# Designing a nanobody against a Panpulmonata phosphatase-domain protein

The target is a tyrosine-protein phosphatase domain-containing protein from Panpulmonata, possibly just one domain of it.

Target sequence: MLLSPPGPMLGTVEDFWSLVWSENSRLIAMLCRIVERCQNQSYKYWPEVGECLDVDDVIIKTDVEDDRGTHIIRKIGLRHMKTGERRDVIHLQFLSWPDNSLPCLPTFLTFWKTFRKYKCPSSGLPIIHCRLAHVTY

Starting nanobody, numbered sequentially: EVQLVESGGGLVQTGGSLRLSCTASGSISDFDIAGWYRQVPGTQYELVAGILLGILTFYEDSVKGRFTISRDNAKNTLYLQMNSLKPEDTGMYYCAGLDKGSDSASWGQGTQVTVSS

Structure prediction before any mutation:
Amino acid sequence: MLLSPPGPMLGTVEDFWSLVWSENSRLIAMLCRIVERCQNQSYKYWPEVGECLDVDDVIIKTDVEDDRGTHIIRKIGLRHMKTGERRDVIHLQFLSWPDNSLPCLPTFLTFWKTFRKYKCPSSGLPIIHCRLAHVTY
Amino acid sequence: EVQLVESGGGLVQTGGSLRLSCTASGSISDFDIAGWYRQVPGTQYELVAGILLGILTFYEDSVKGRFTISRDNAKNTLYLQMNSLKPEDTGMYYCAGLDKGSDSASWGQGTQVTVSS
């Protein structure tokens, strides 16, 4: 089974990371850019490289960011403050999915091969999300 | 080697409907991404509609609201329901996809759709 929540908005970032932790997900595929049309929103739900974000009992740190032009690969470390348990989550962001259109297939296939490479059967389900269901007409 | 076979093409008048079908020699549920492409000979393939993991659907702007992609795992079939057809929808329609065990896309041989004025 695949987890396919909408991407987090301001005010739902905590719920998103709680889902990642509770499902033991180690792979996130983001099929969109950070939302550009929403005036009051930053949908960058992960911290800058070297910075931390505290969400409930979990500290989130982006350790590595590797920009491949058409997609970005991030290694995000999670640590549970009460138990000390640590996890690494691979975050894959596809940059070439135009709003209301379809991506170039060769570019998307390169991204999808990277996703399949990082998929791990011993971890929880990967999370795939696209643009927030947020309409600003 | 997984093979895809399209059917359901034909000649239809403007405003008419067709339903294209695509079957796989293996299981259609093994395709992580699948879709329908169309081409007028001598031009590039145009992605018409796609489905990712049987859940996320996406469409070319010119067909939104008129075409519906769906996957029926019990019938081992990928469908393209085409309504309100226009002459500019005329072309060869191909089913294509990437199955779990493959590094390259599989393509069908195509089915002709012709929309008359």

All structures and outcomes here are computed rather than measured, so read every effect on binding as a prediction.

## The binding loops and the target helix

Trial 1. What does p.Ile33Tyr/p.Ala105Ile do in the binder's CDR1 and CDR3 loops?

Prediction: The modelled interaction gets stronger, and this design becomes the baseline. Tyr33 keeps isoleucine's contact with target Phe108 and adds target Leu105. Ile105 reaches target Leu105, Pro106 and Leu109, where alanine made no lasting contact. Both larger side chains plausibly cover this hydrophobic helix better, though the pose also shifts.

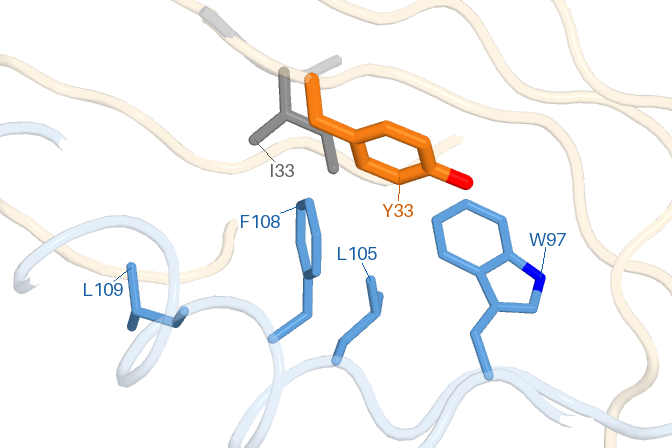
Close-up of p.Ile33Tyr, with the old side chain gray, the new one orange, and target Trp97, Leu105, Phe108 and Leu109 blue. Throughout, dashed lines are the polar contacts of just the one model drawn; some don't hold up in repeat predictions, and the text doesn't count them.

Trial 2. How does p.Leu98Val/p.Ile105Ala fare in CDR3?

Prediction: It is computed to be highly unfavorable. Binder Leu98 and Ile105 both lay against target Leu109, and shortening them may leave it uncovered. The variant cannot be placed reliably, so its contacts are unknown.

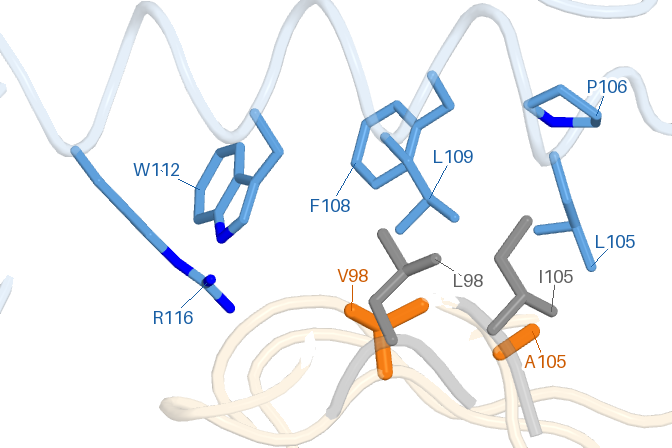
The p.Leu98Val/p.Ile105Ala pair beside target Leu105, Pro106 and Leu109.

Trial 3. What about p.Leu98Ala/p.Ile105Ala at the same sites?

Prediction: It too is far inferior by the score. No dependable binding geometry emerges, and two methyl groups probably cannot replace the packing around target Leu109.

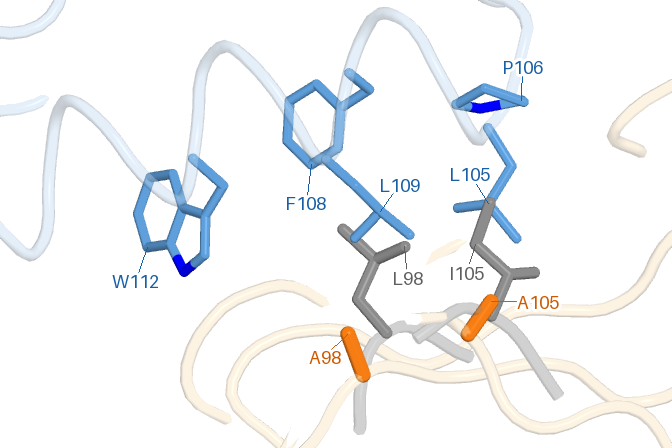
The p.Leu98Ala/p.Ile105Ala pair with target Leu105, Pro106 and Leu109.

Trial 4. What follows from p.Leu56Phe/p.Ser104Pro, in CDR2 and CDR3?

Prediction: The modelled interaction gets much weaker, leaving the pose uncertain. Binder Leu56 rested on target Cys130, while binder Ser104 grazed target Leu109. The ring might crowd its site, or proline might distort the loop.

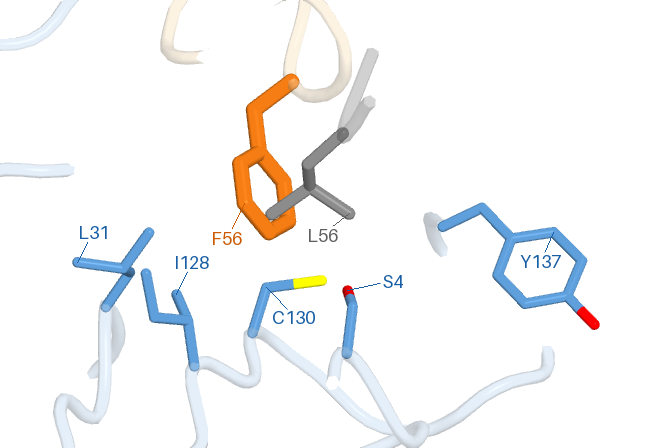
Close-up of p.Leu56Phe near target Leu31, Ile128 and Cys130.

Trial 5. How does CDR3 respond to p.Leu98Ile/p.Ile105Tyr?

Prediction: The pair is computed to be very unfavorable. The old residues met target Leu105, Pro106 and Leu109 between them, and the new ones cannot be located with confidence. Tyrosine may be too bulky here, but its effect is not isolated.

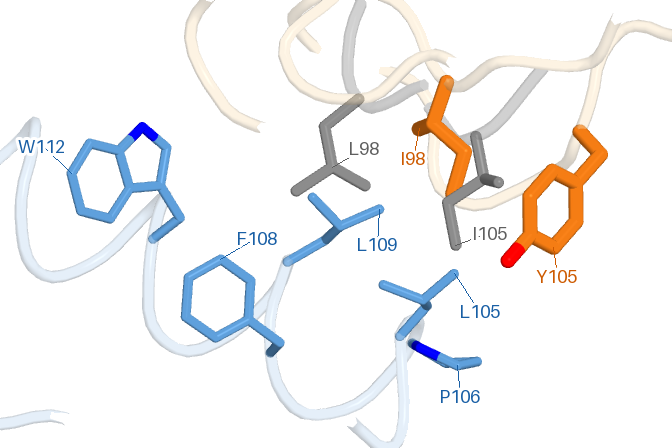
The p.Leu98Ile/p.Ile105Tyr pair near target Leu105, Pro106 and Leu109.

Trial 6. What happens with p.Leu52Asp/p.Ile105Thr, in CDR2 and CDR3?

Prediction: By the score, it falls far below the baseline. Binder Leu52 lay against target Phe108, Trp112 and Ile128. No trustworthy pose remains, but a charge here and a hydroxyl at binder position 105 would both be costly to bury against nonpolar residues.

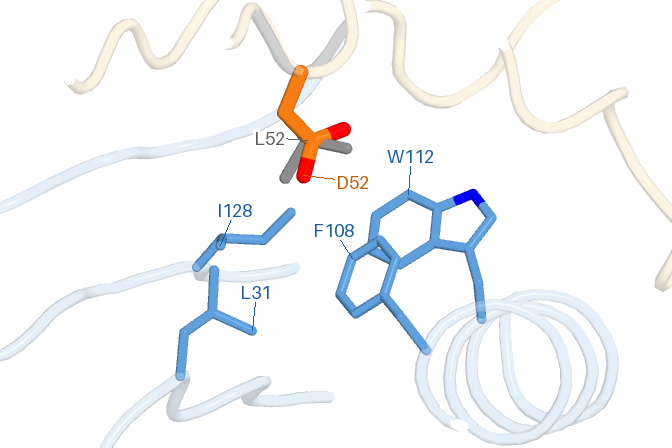
The p.Leu52Asp variant laid onto the earlier pose, with target Phe108, Trp112 and Ile128.

Trial 7. What does p.Asp32Gly/p.Tyr33Ser do to CDR1?

Prediction: A much weaker modelled interaction results, with no clear placement. Binder Asp32 hydrogen-bonded to target Trp112 and formed a salt bridge with target Arg116, while binder Tyr33 covered target Leu105 and Phe108. Glycine and serine are probably too small for those roles.

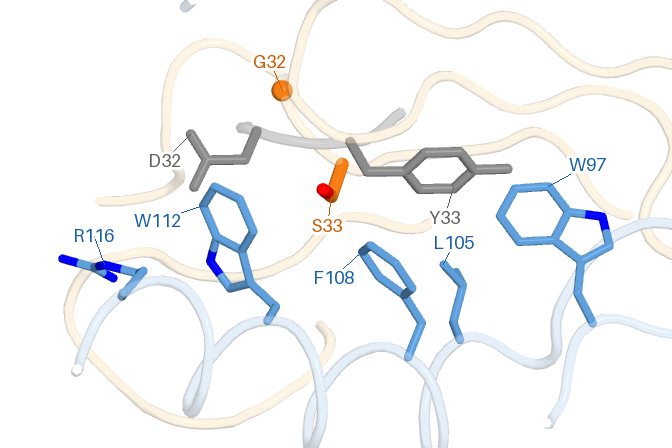
The p.Asp32Gly/p.Tyr33Ser pair with target Leu105, Phe108, Trp112 and Arg116.

Trial 8. Where does p.Asp32Met/p.Asp103Arg, in CDR1 and CDR3, leave the design?

Prediction: It is far inferior by the score. Both aspartates paired with target Arg116, and binder Asp103 also contacted target Lys113. The new geometry is unresolved, though arginine could be repelled by these basic residues.

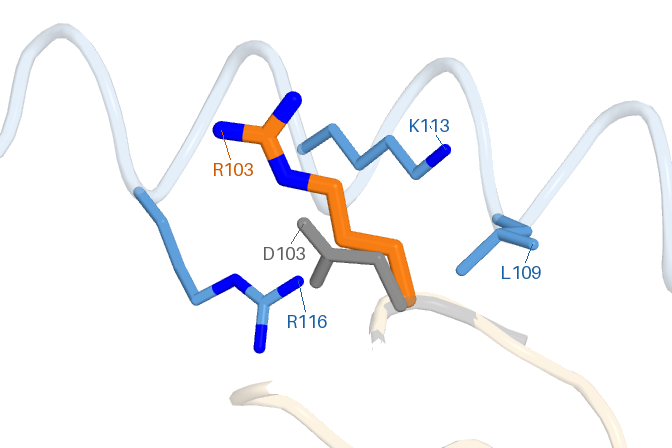
The p.Asp103Arg variant laid onto the earlier pose, with target Leu109, Lys113 and Arg116.

## CDR2 and the length of CDR3

Trial 9. What comes of p.Ile55Arg/p.Ala96Trp, in CDR2 and at the start of CDR3?

Prediction: It is computed to be favorable, and both substitutions join the baseline. Trp96 packs against target Leu105, which alanine only brushed, while neither residue at binder position 55 holds a steady contact. The indole may explain the gain, but the pose shifts too: framework Leu47 reaches target Leu105, and binder Asp103 loses its salt bridge.

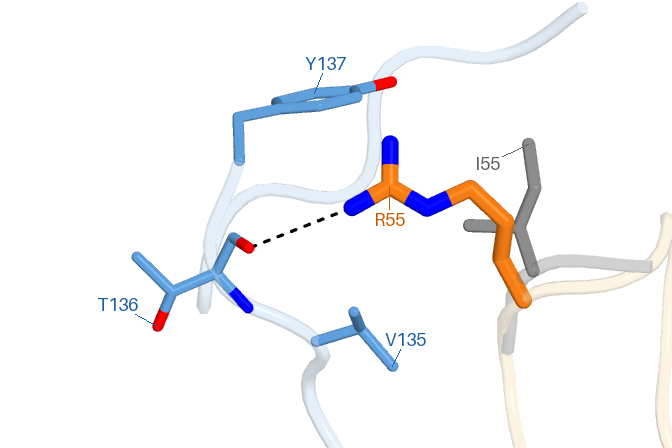
Close-up of p.Ile55Arg with target Val135, Thr136 and Tyr137.

Trial 10. How does p.Asp99Thr/p.Asp103Ile/p.Ile105Met affect CDR3?

Prediction: The modelled interaction becomes far weaker, without a credible pose. Binder Asp99 made a backbone hydrogen bond to target Arg116, Asp103 leaned on target Lys113, and Ile105 skimmed target Leu105. Removing two negative charges near a basic patch may contribute.

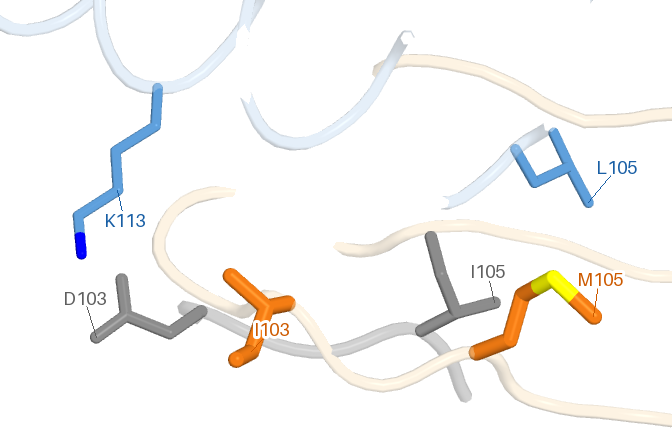
The p.Asp103Ile/p.Ile105Met substitutions with target Leu105 and Lys113.

Trial 11. What is the effect of p.Tyr59Asp/p.Asp103Gly, in CDR2 and CDR3?

Prediction: It is inferior by the score. Binder position 59 stays at the fringe of target Leu102, and Gly103 only grazes target Lys113, where aspartate packed. Binder Asp99 and Ser102 lose their backbone hydrogen bonds to target Arg116, perhaps because glycine loosens the loop.

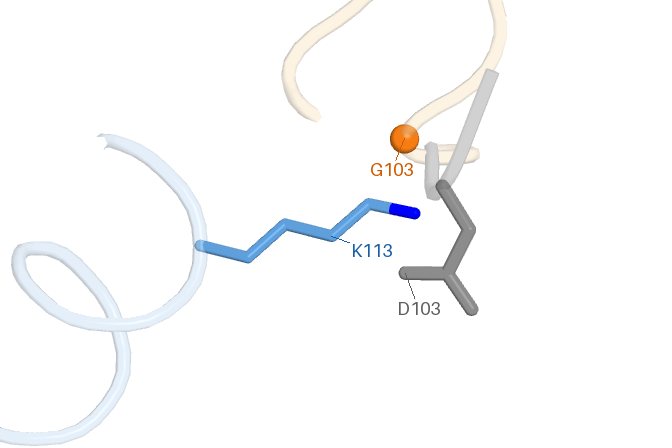
Close-up of p.Asp103Gly beside target Lys113.

Trial 12. How does CDR2 take p.Leu52Phe/p.Tyr59Leu?

Prediction: The change is computed to be strongly unfavorable. Binder Leu52 contacted target Phe108 and Trp112, whereas binder Tyr59 scarcely reached target Leu102. Without a reliable new pose, the contacts cannot say which substitution matters.

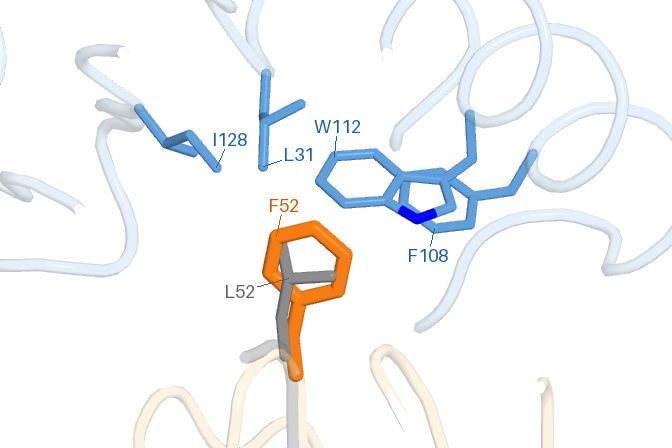
Close-up of p.Leu52Phe among target Leu31, Phe108, Trp112 and Ile128.

Trial 13. What does p.Leu56Asp/p.Leu98Tyr bring to CDR2 and CDR3?

Prediction: The modelled interaction weakens sharply, and the binder's placement is in doubt. Binder Leu56 touched target Ile128, and binder Leu98 fitted among target Leu109, Trp112 and Arg116. A buried charge or an oversized ring could be responsible.

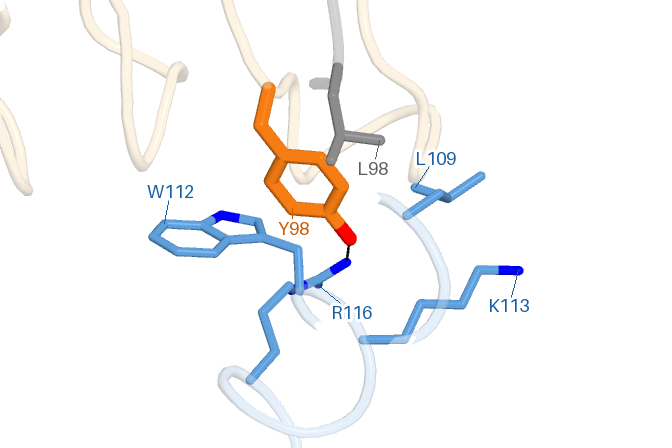
Close-up of p.Leu98Tyr with target Leu109, Trp112 and Arg116.

Trial 14. What about p.Leu52Ile/p.Gly101Glu/p.Ser102Asp, in the same loops?

Prediction: This design is greatly inferior by the score. Ile52 still meets target Phe108 and Trp112, and Glu101, like glycine, hardly reaches target Arg116. Asp102 loses serine's backbone hydrogen bond to that arginine, and framework Asp61 loses one to target Asn100. These losses may outweigh the salt bridge that binder Asp103 regains.

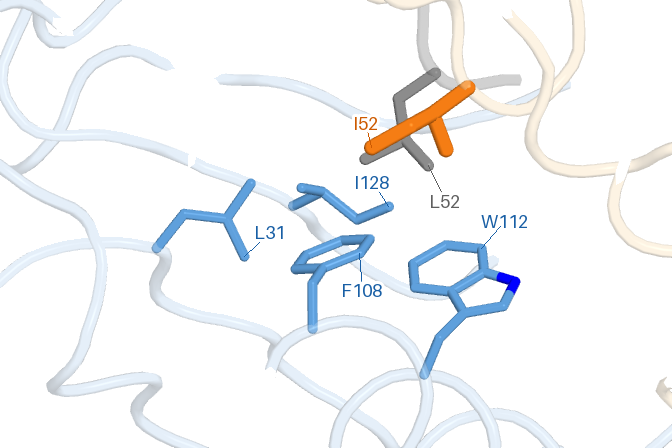
Close-up of p.Leu52Ile near target Phe108 and Trp112.

Trial 15. How does p.Leu52Phe/p.Arg55Phe play out in CDR2?

Prediction: It is computed to be very unfavorable. Phe52 keeps leucine's partners and adds target Leu31, while binder position 55 still lacks a steady partner. Despite gains elsewhere, the framework loses packing with target Ser101 and Leu105, which suggests a less suitable seating.

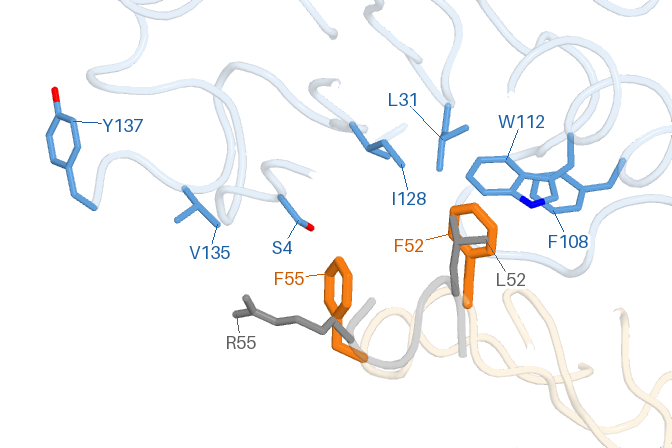
The p.Leu52Phe/p.Arg55Phe pair with target Leu31, Phe108, Trp112 and Tyr137.

## The aromatic patch and its rim

Trial 16. What happens with p.Tyr33Phe/p.Leu56Met/p.Leu98Ile, one in each CDR?

Prediction: The design is superior by the score and becomes the baseline. Phe33 adds target Trp97 and Pro103 to tyrosine's contacts, Met56 trades target Ile128 for Cys130, and Ile98 retains only target Leu109. Dropping the hydroxyl may suit this nonpolar patch, although no substitution can be credited alone.

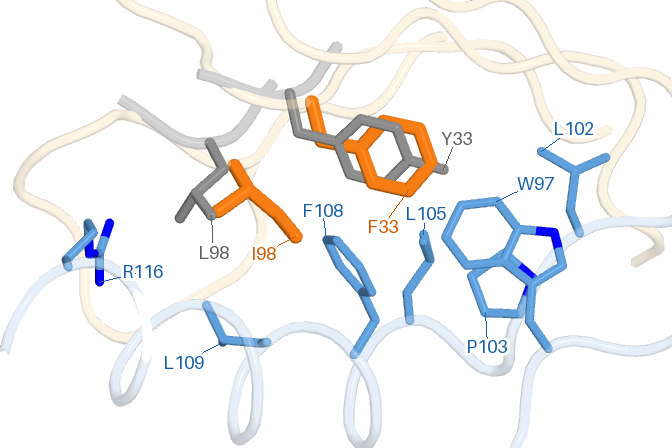
The p.Tyr33Phe/p.Leu98Ile substitutions with target Trp97, Pro103, Phe108 and Leu109.

Trial 17. What results from p.Asp32Phe/p.Lys100Gln, in CDR1 and CDR3?

Prediction: The modelled interaction gets weaker. Both new residues pack against target Leu2 and Trp112, among others. However, that tryptophan loses its hydrogen bond with binder Asp32 and its packing with binder Leu52 and Leu53, so the new contacts may displace more useful ones.

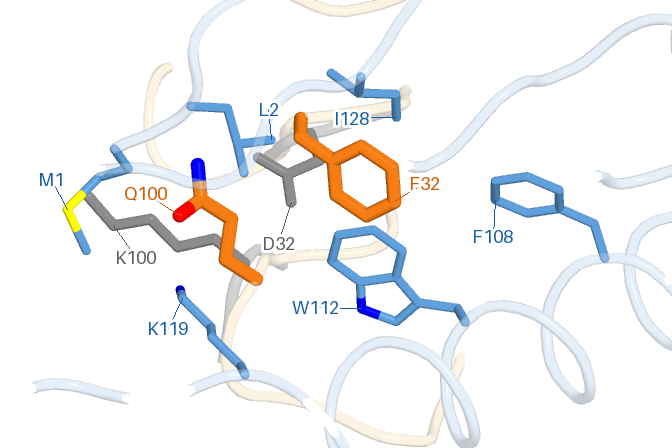
The p.Asp32Phe/p.Lys100Gln pair, with the old binder laid onto the new pose, near target Leu2, Phe108 and Trp112.

Trial 18. What does p.Arg55Gly/p.Tyr59Ile do in CDR2?

Prediction: It is computed to be highly unfavorable, yielding no convincing pose. In the baseline, binder Arg55 hydrogen-bonds to the backbone of target Leu2, and binder Tyr59 lightly borders target Asn100 to Leu102. Losing that bond or the tyrosine ring might unsettle the loop.

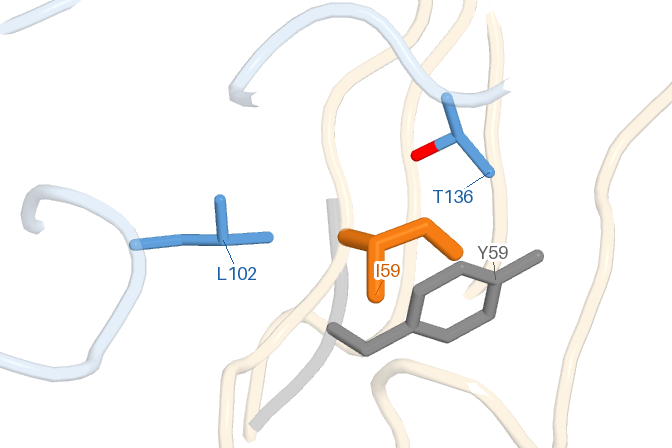
Close-up of p.Tyr59Ile with target Leu102 and Thr136.

## The whole interface

The best design comes from trial 16 and carries p.Ile33Phe/p.Ile55Arg/p.Leu56Met/p.Ala96Trp/p.Leu98Ile/p.Ala105Ile. It is far superior to the start by the score, and its interface is predicted with moderate confidence.

Final sequence: EVQLVESGGGLVQTGGSLRLSCTASGSISDFDFAGWYRQVPGTQYELVAGILLGRMTFYEDSVKGRFTISRDNAKNTLYLQMNSLKPEDTGMYYCWGIDKGSDSISWGQGTQVTVSS

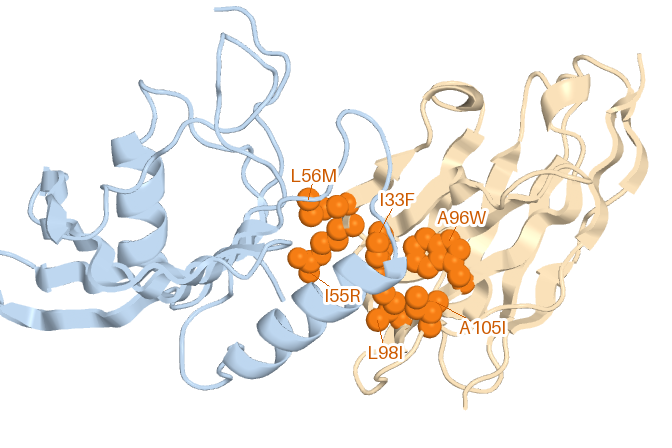
The final complex, with the target pale blue, the binder pale orange, and side chains that differ from the start as orange spheres.

The predictions favor hydrophobic coverage of the target helix around Leu105, Phe108 and Leu109. On the binder, that means aromatic residues at 33 and 96 and branched aliphatic ones at 98 and 105, backed by framework Leu47 and Trp107. They also favor keeping binder Asp32, Leu52 and Leu53 around target Trp112, nonpolar binder residues at 56 and 58 near target Cys130, and a CDR3 backbone that hydrogen-bonds to target Arg116.

They disfavor shrinking binder positions 98 and 105 together, putting a charge at 52 or 56, and replacing binder Asp32, Leu52, Tyr59 or Asp103. Because substitutions always came in groups, each single-position preference remains an inference.